Client: What are we starting from, and how does it sit?

Consultant: The target is a DNA mimic protein DMP19 C-terminal domain-containing protein from Prosthecobacter, and the binder is a 92-residue minibinder.

Target: MIPILSIQGLDLEDPYFIFKLADRIAESVNVDDTPESAERLQALPQPWRYIAPLVAYYNEVNNGGHHQYFWNTQGVYRDLVAEGLKYYRAEAFERNYDEALRLYRPDLYDIAQGASYEAYDQASRADRFDQQDRCFYATRPKLTEVLSKEVREGKDGYQ

Starting design: MSEELKHSELSEIILEAAEEAEDAEELARLIKERAPGVSADRIEVVLVTIIFGSWGEKLEEFKENMGLESKEEVEELMRELLREYEEILEEE

The two are predicted to dock like this:
């Protein structure tokens, strides 16, 4: 498989181009939220490797918090997100994510390790990630803005 | 209502208001009424989740509720909605 690593055809002045880029990358390597798709992403060059996982993280947390993010992704992108936050120097997001990882429990979120919907649902009522979600929502620039800036400033390397 | 309203709760408010609204101005007013105290920035974040979220399920619901046929039409509506919402907030 030859991944398509190009910003050609994207309007970089579109404030939402990063979401379209993430979809393009995810499609080109068949991201399907399995460990195999994480391996396919890991095989990409570093400037491309983290875009789809970070955009997915952003969308999941904004939709239902870190609780939903861990449940919906089954931990597949856990390490890629941590690496990506460091790579793009998203320091406030990185510190907050490190705190979220300390609260992560595979027995609550990973079905293969014994998680169940009932236990997951009960954990959501305890507001396990309340502080991390609040920090995420308040952090500026937004994570996708950090990514967008990096792609725009490095656009010659993304052709 | 405060900044403590979860984005998922706000998403439901927006989708439900879209069933009732005929245009971006009416939708903005309904959102302001039903989610008081929410910044335009937070509304934008949730709209982005609806439009660009995984599997497109919320996008299709939003399109149906607003009577739109394409993603491009939804993106244009989002820009208009945000403009209207900002104007409402400035008037207080």

The binder's third helix lies across the target's Tyr16, Phe19, Asn62 and Asn63, with its acidic residues meeting the target's Arg140 and Lys142. The binder's N-terminal stretch reaches toward the target's Asp130, Arg134 and Tyr137, and its fifth helix toward Tyr16 and Lys20. All structures and binding effects here are computed, and only experiments could confirm them.

Client: What does V45G do? The binder's Val45 rests against the target's Asn62 and Lys142.

Consultant: It is predicted to bind worse than the start. Glycine only grazes Asn62, so in this setting the lost packing apparently goes unreplaced.

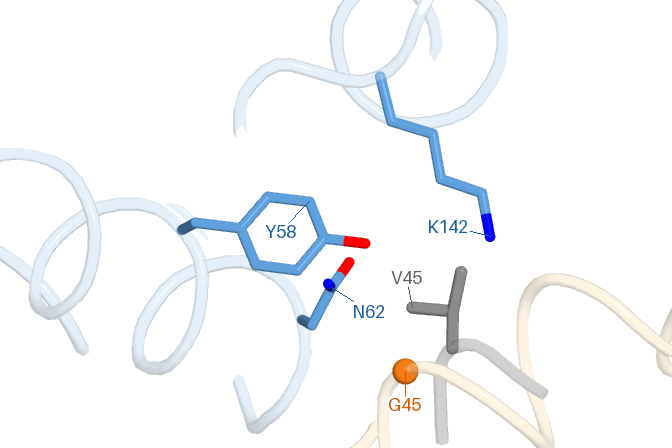
V45G beside the target's Tyr58, Asn62 and Lys142, with the old side chain gray, the new residue orange and target residues blue. Only one of the repeated predictions is pictured each time, with dashes for its possible hydrogen bonds; some don't hold up in repeat predictions, and the text doesn't count them.

Client: And T49Y, where the binder's Thr49 touches the target's Asn63?

Consultant: Predicted binding is about the same. Tyrosine packs against the target's Asn59, Glu60 and Asn63 and hydrogen-bonds to Glu60 and Gln68. But the binder shifts, and its Asp41 loses the salt bridges to the target's Arg140 and Lys142. Gains and losses may cancel, and we keep the start.

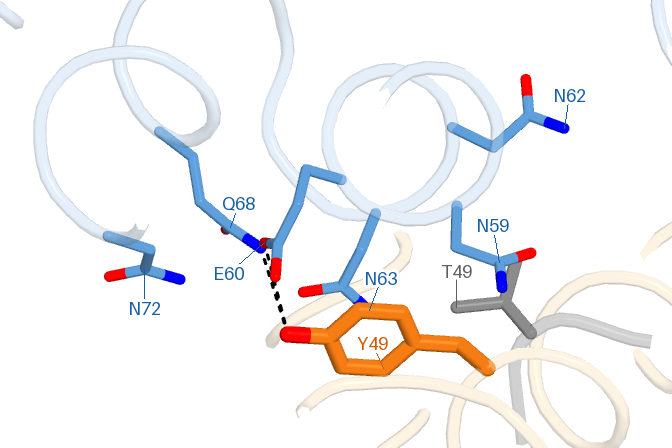
T49Y with the target's Asn59, Glu60, Asn63 and Gln68.

Client: Next come H7T, V45L and V48Y. The binder's His7 hydrogen-bonds to the target's Asn62 and touches Tyr137, its Val45 meets Asn62 and Lys142, and its Val48 lies on Tyr16 and Phe19.

Consultant: This variant is predicted to bind far worse, with no reliable placement on the target. Larger side chains on the third helix might crowd the interface, but no mutation can be singled out.

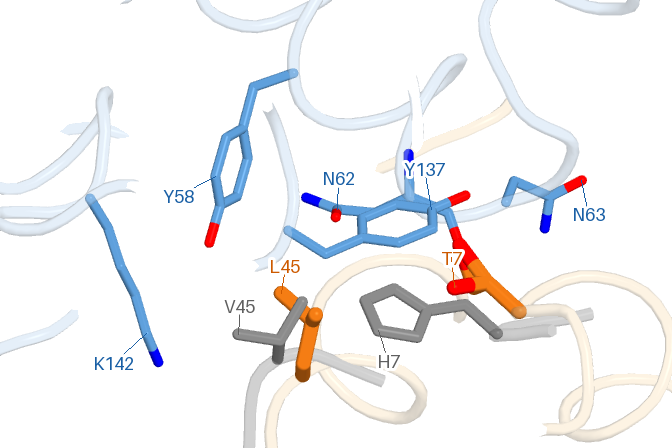
H7T and V45L near the target's Asn62, Tyr137 and Lys142.

Client: What about E44I, K58R and K71Y? The binder's Glu44 packs and hydrogen-bonds with the target's Tyr16 and pairs with Lys142. Its Lys58 and Lys71 just brush the target's Asn63 and Asp23, respectively.

Consultant: The prediction is far worse binding, and the arrangement is uncertain. Isoleucine cannot make glutamate's polar contacts, which may contribute.

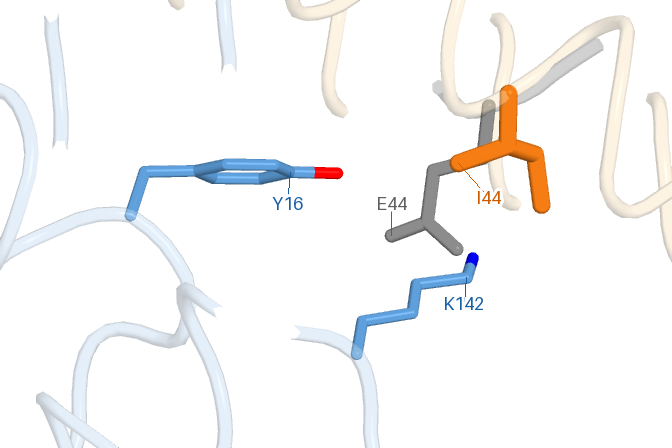
E44I with the target's Tyr16 and Lys142.

Client: How do K6L and E75A fare? The binder's Lys6 forms a salt bridge with the target's Asp130, and its Glu75 forms one with Lys20 while sitting near the like-charged Asp14.

Consultant: Together they are predicted to bind far worse, leaving no trustworthy pose. Losing both charge pairs plausibly outweighs any relief from repulsion.

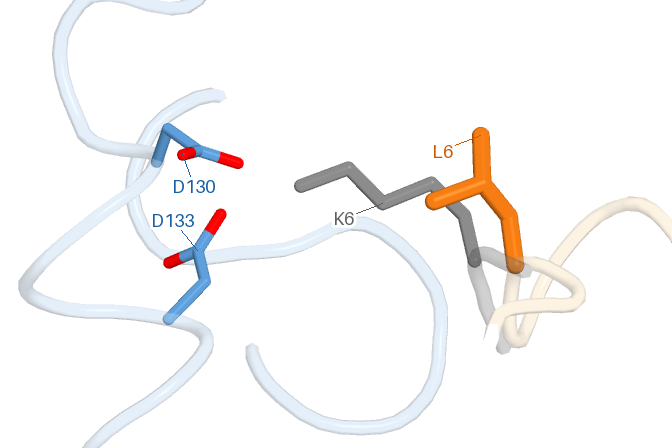
K6L near the target's Asp130 and Asp133.

Client: Take E4Y with E44W. The binder's Glu4 pairs with the target's Arg134, and its Glu44 with Lys142, besides contacting Tyr16.

Consultant: Far worse binding is expected, and the complex cannot be modelled with confidence. Aromatic rings add bulk and remove the charges that complement those basic residues, though either swap could be responsible.

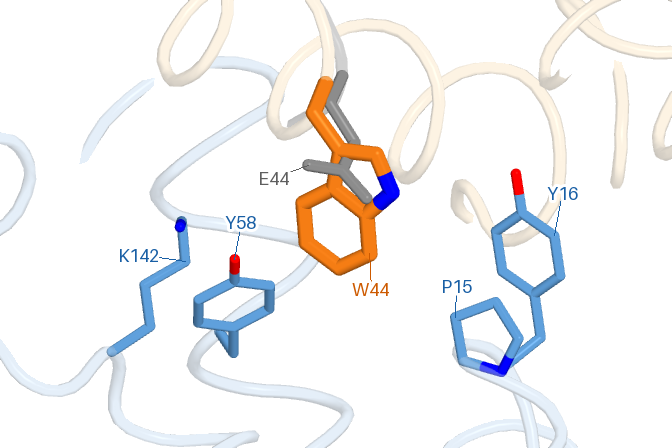
E44W with the target's Pro15, Tyr16, Tyr58 and Lys142.

Client: What happens with D41R, F52Y and L82M? The binder's Asp41 bridges the target's Arg140 and Lys142, its Phe52 nestles against Tyr16, Phe19 and Lys20, and its Leu82 skims Tyr16.

Consultant: The set is predicted to bind far worse, without a dependable pose. Putting arginine opposite a positive patch is a likely cause, but the other mutations are not tested separately.

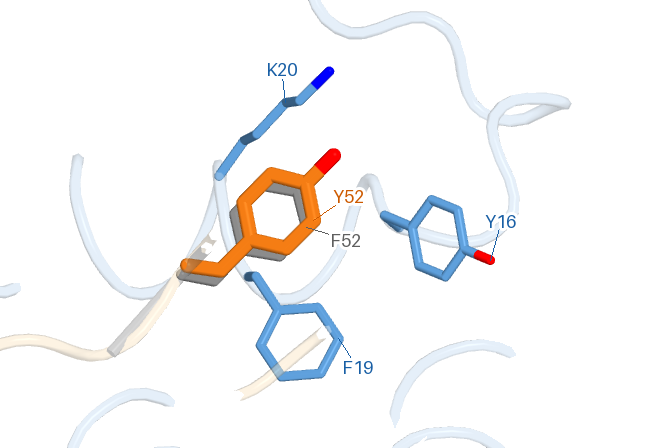
F52Y, laid onto the earlier design's pose, with the target's Tyr16, Phe19 and Lys20.

Client: And E4W with V45H? That replaces the binder's partner for the target's Arg134, and the valine against Asn62 and Lys142.

Consultant: This pair is predicted to bind worse, and its placement is unresolved. The lost charge or a cramped histidine could explain it.

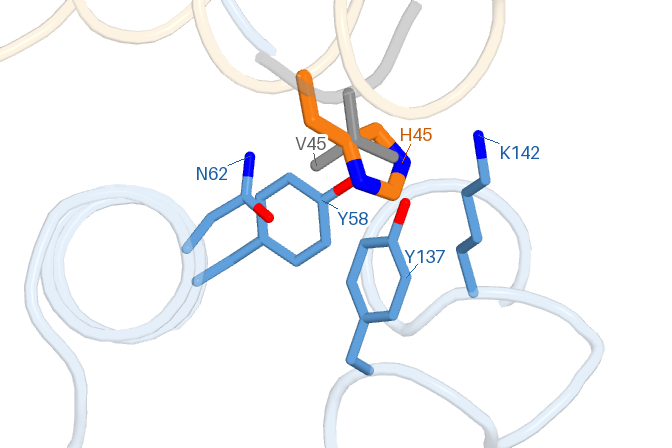
V45H among the target's Tyr58, Asn62, Tyr137 and Lys142.

Client: How about H7L, S8N and K71E? The binder's His7 contacts the target's Asn62 and Tyr137, its Ser8 lightly touches Asn62, Asn63 and Gly64, and its Lys71 grazes Asp23.

Consultant: Predicted binding is essentially unchanged, so the start stays. The binder's Leu7 keeps the packing without the hydrogen bonds, its Asn8 brushes the target's Asn63, and its Glu71 finds no lasting partner. Histidine's hydrogen bonds seem dispensable in this combination.

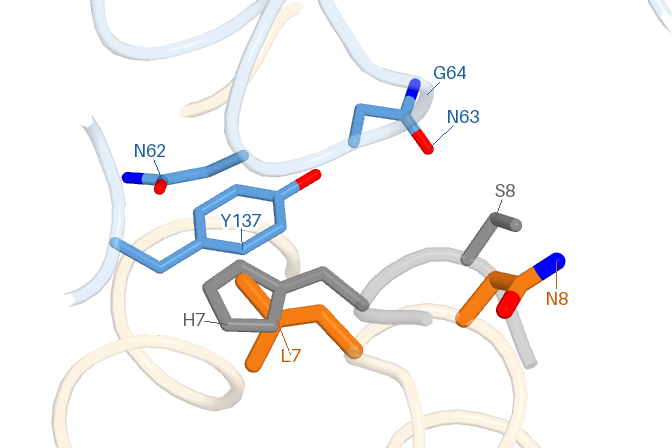
H7L and S8N with the target's Asn62, Asn63, Gly64 and Tyr137.

Client: What does H7N do alone, at that same contact with the target's Asn62 and Tyr137?

Consultant: It is predicted to bind better and becomes the best design so far. Asparagine packs against Asn62 and keeps the hydrogen bond to its backbone, while the binder's Lys71 gains a salt bridge to the target's Asp23. A compact amide may fit this polar spot more easily than a ring.

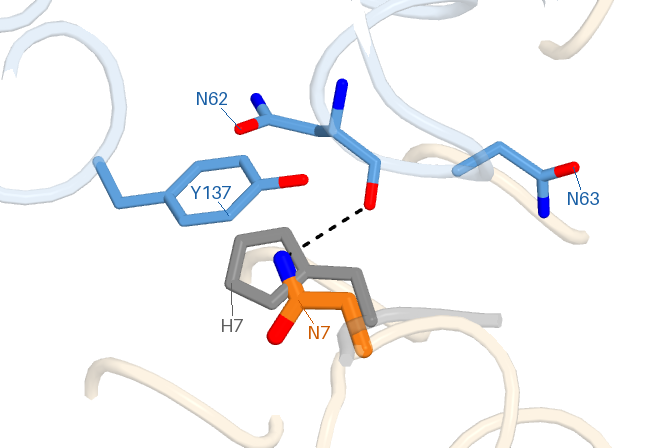
H7N with the target's Asn62, Asn63 and Tyr137.

Client: On that design, what about S11V, V48P and T49A? The binder's Ser11 grazes the target's Asn63, its Val48 lies on Tyr16 and Phe19, and its Thr49 now meets Asn59, Asn62 and Asn63.

Consultant: The trio is predicted to bind better, and all three carry forward. The binder's Pro48 keeps the aromatic contacts, its Ala49 packs against the target's Asn62 and Asn63 and hydrogen-bonds to Asn63 through its backbone, and its Val11 brushes both.

The pose shifts, bringing the binder's Lys6 against the target's Asp130, while its Glu44 leaves Tyr16 and its Asn7 loses the bond to Asn62's backbone. Compact residues may let the helix settle differently, but the credit belongs to the set.

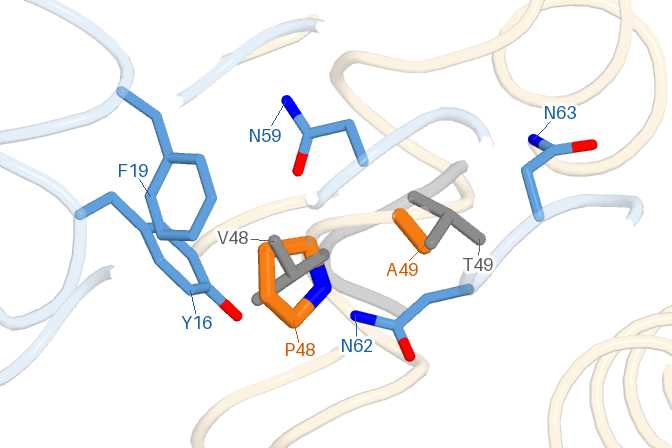
T49A and V48P with the target's Tyr16, Phe19, Asn62 and Asn63.

Client: Then E4R, N7P and D41E? The binder's Glu4 now hardly reaches the target's Arg134, its Asn7 hydrogen-bonds to Asn62 and touches Tyr137, and its Asp41 bridges Arg140 and Lys142.

Consultant: Compared with the best design so far, this is predicted to bind far worse. The binder's Glu41 keeps the bridges, but its Arg4 makes no stable contact, its Pro7 packs without hydrogen bonding, and its Lys6 leaves the target's Asp130. The N-terminal stretch may be unsettled.

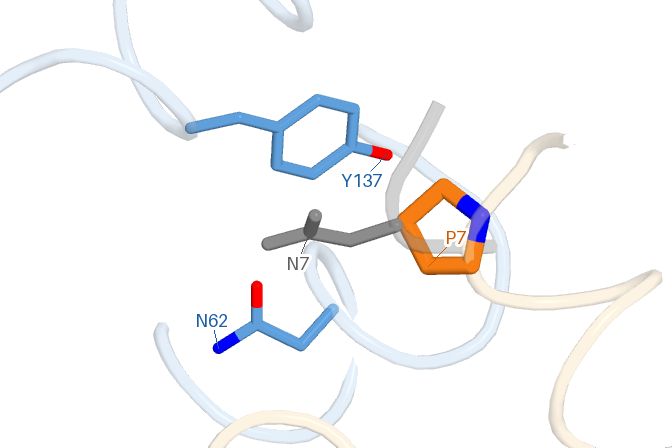
N7P with the target's Asn62 and Tyr137.

Client: What of K6P, E44R and E75M? The binder's Lys6 pairs with the target's Asp127, Asp130 and Asp133 and packs against Arg134 and Tyr137. Its Glu44 pairs with Lys142, and its Glu75 with Lys20 while touching Tyr16.

Consultant: Again the predicted binding is far worse. The binder's Pro6 only skims the target's Tyr137, its Arg44 has no steady partner, and its Met75 keeps just the Tyr16 packing. Losing so much charge pairing probably hurts.

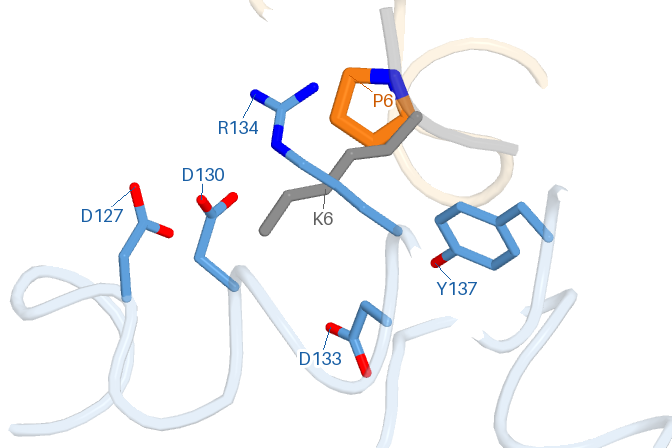
K6P with the target's Asp127, Asp130, Asp133, Arg134 and Tyr137.

Client: And K6Y with P48M? The binder's Lys6 faces those same aspartates, and its Pro48 sits on the target's Tyr16 and Phe19.

Consultant: They are predicted to bind far worse. The binder's Tyr6 hydrogen-bonds to the target's Asp130 and keeps its packing, and its Met48 still covers both rings. However, the lysine's salt bridges go, as does the one from the binder's Glu44 to the target's Lys142. Packing may be a poor substitute for those charges, or methionine may be too long.

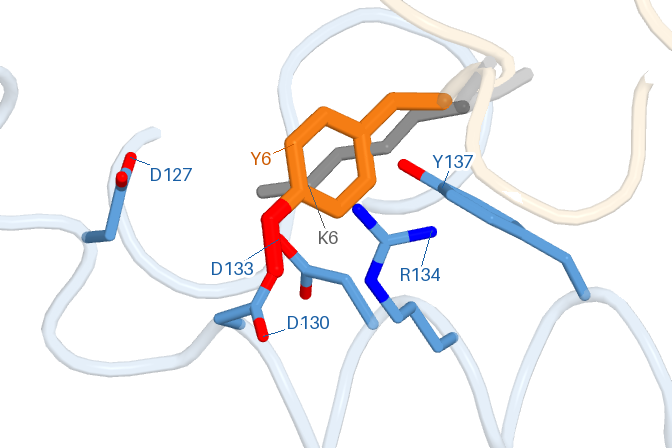
K6Y with the target's Asp127, Asp130, Asp133, Arg134 and Tyr137.

Client: What about V45G with E69K? The binder's Val45 still rests on the target's Asn62 and Lys142, and its Glu69, in a loop, has no consistent target contact.

Consultant: The pair is predicted to bind better and is kept. The backbone of the binder's Gly45 hydrogen-bonds to the target's Tyr58 and Asn62, although its Lys6 gives up Asp130. Glycine fares worse in the starting design, so the intervening mutations may let the backbone approach more closely. The binder's Lys69 makes no steady contact, but its contribution cannot be excluded.

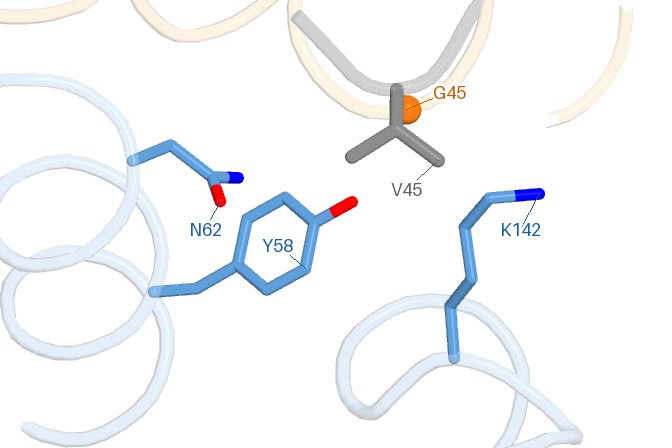
V45G with the target's Tyr58, Asn62 and Lys142.

Client: Which design is best overall?

Consultant: That one, carrying H7N, S11V, V45G, V48P, T49A and E69K. It is predicted to bind far better than the start, with a confidently modelled interface.

Final design: MSEELKNSELVEIILEAAEEAEDAEELARLIKERAPGVSADRIEGVLPAIIFGSWGEKLEEFKENMGLKSKEEVEELMRELLREYEEILEEE

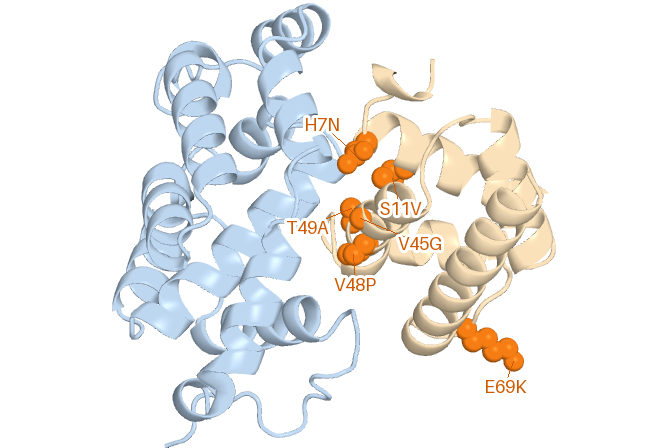
The whole final complex, with the target pale blue, the binder pale orange and side chains that differ from the start as orange spheres.

Client: So what does this target want from a binder?

Consultant: The predictions favor nonpolar cover for the target's Tyr16 and Phe19, supplied by the binder's Pro48 and Phe52, with Ile51 also on Tyr16. Around the target's Tyr58, Asn62 and Asn63, they favor a compact amide at binder position 7, where the gain is isolated, and small residues at 45 and 49 whose backbones can hydrogen-bond. Glycine at 45 is favored only alongside the other mutations.

Around that center, they favor complementary charges: the binder's Asp41 for the target's Arg140 and Lys142, Glu75 for Lys20, Lys71 for Asp23, and Lys6 for the acidic patch around Asp127. They disfavor combinations that remove several charge pairs, replace the binder's Glu44, or add bulk at its positions 45 and 48, though these warnings all come from mutations made together.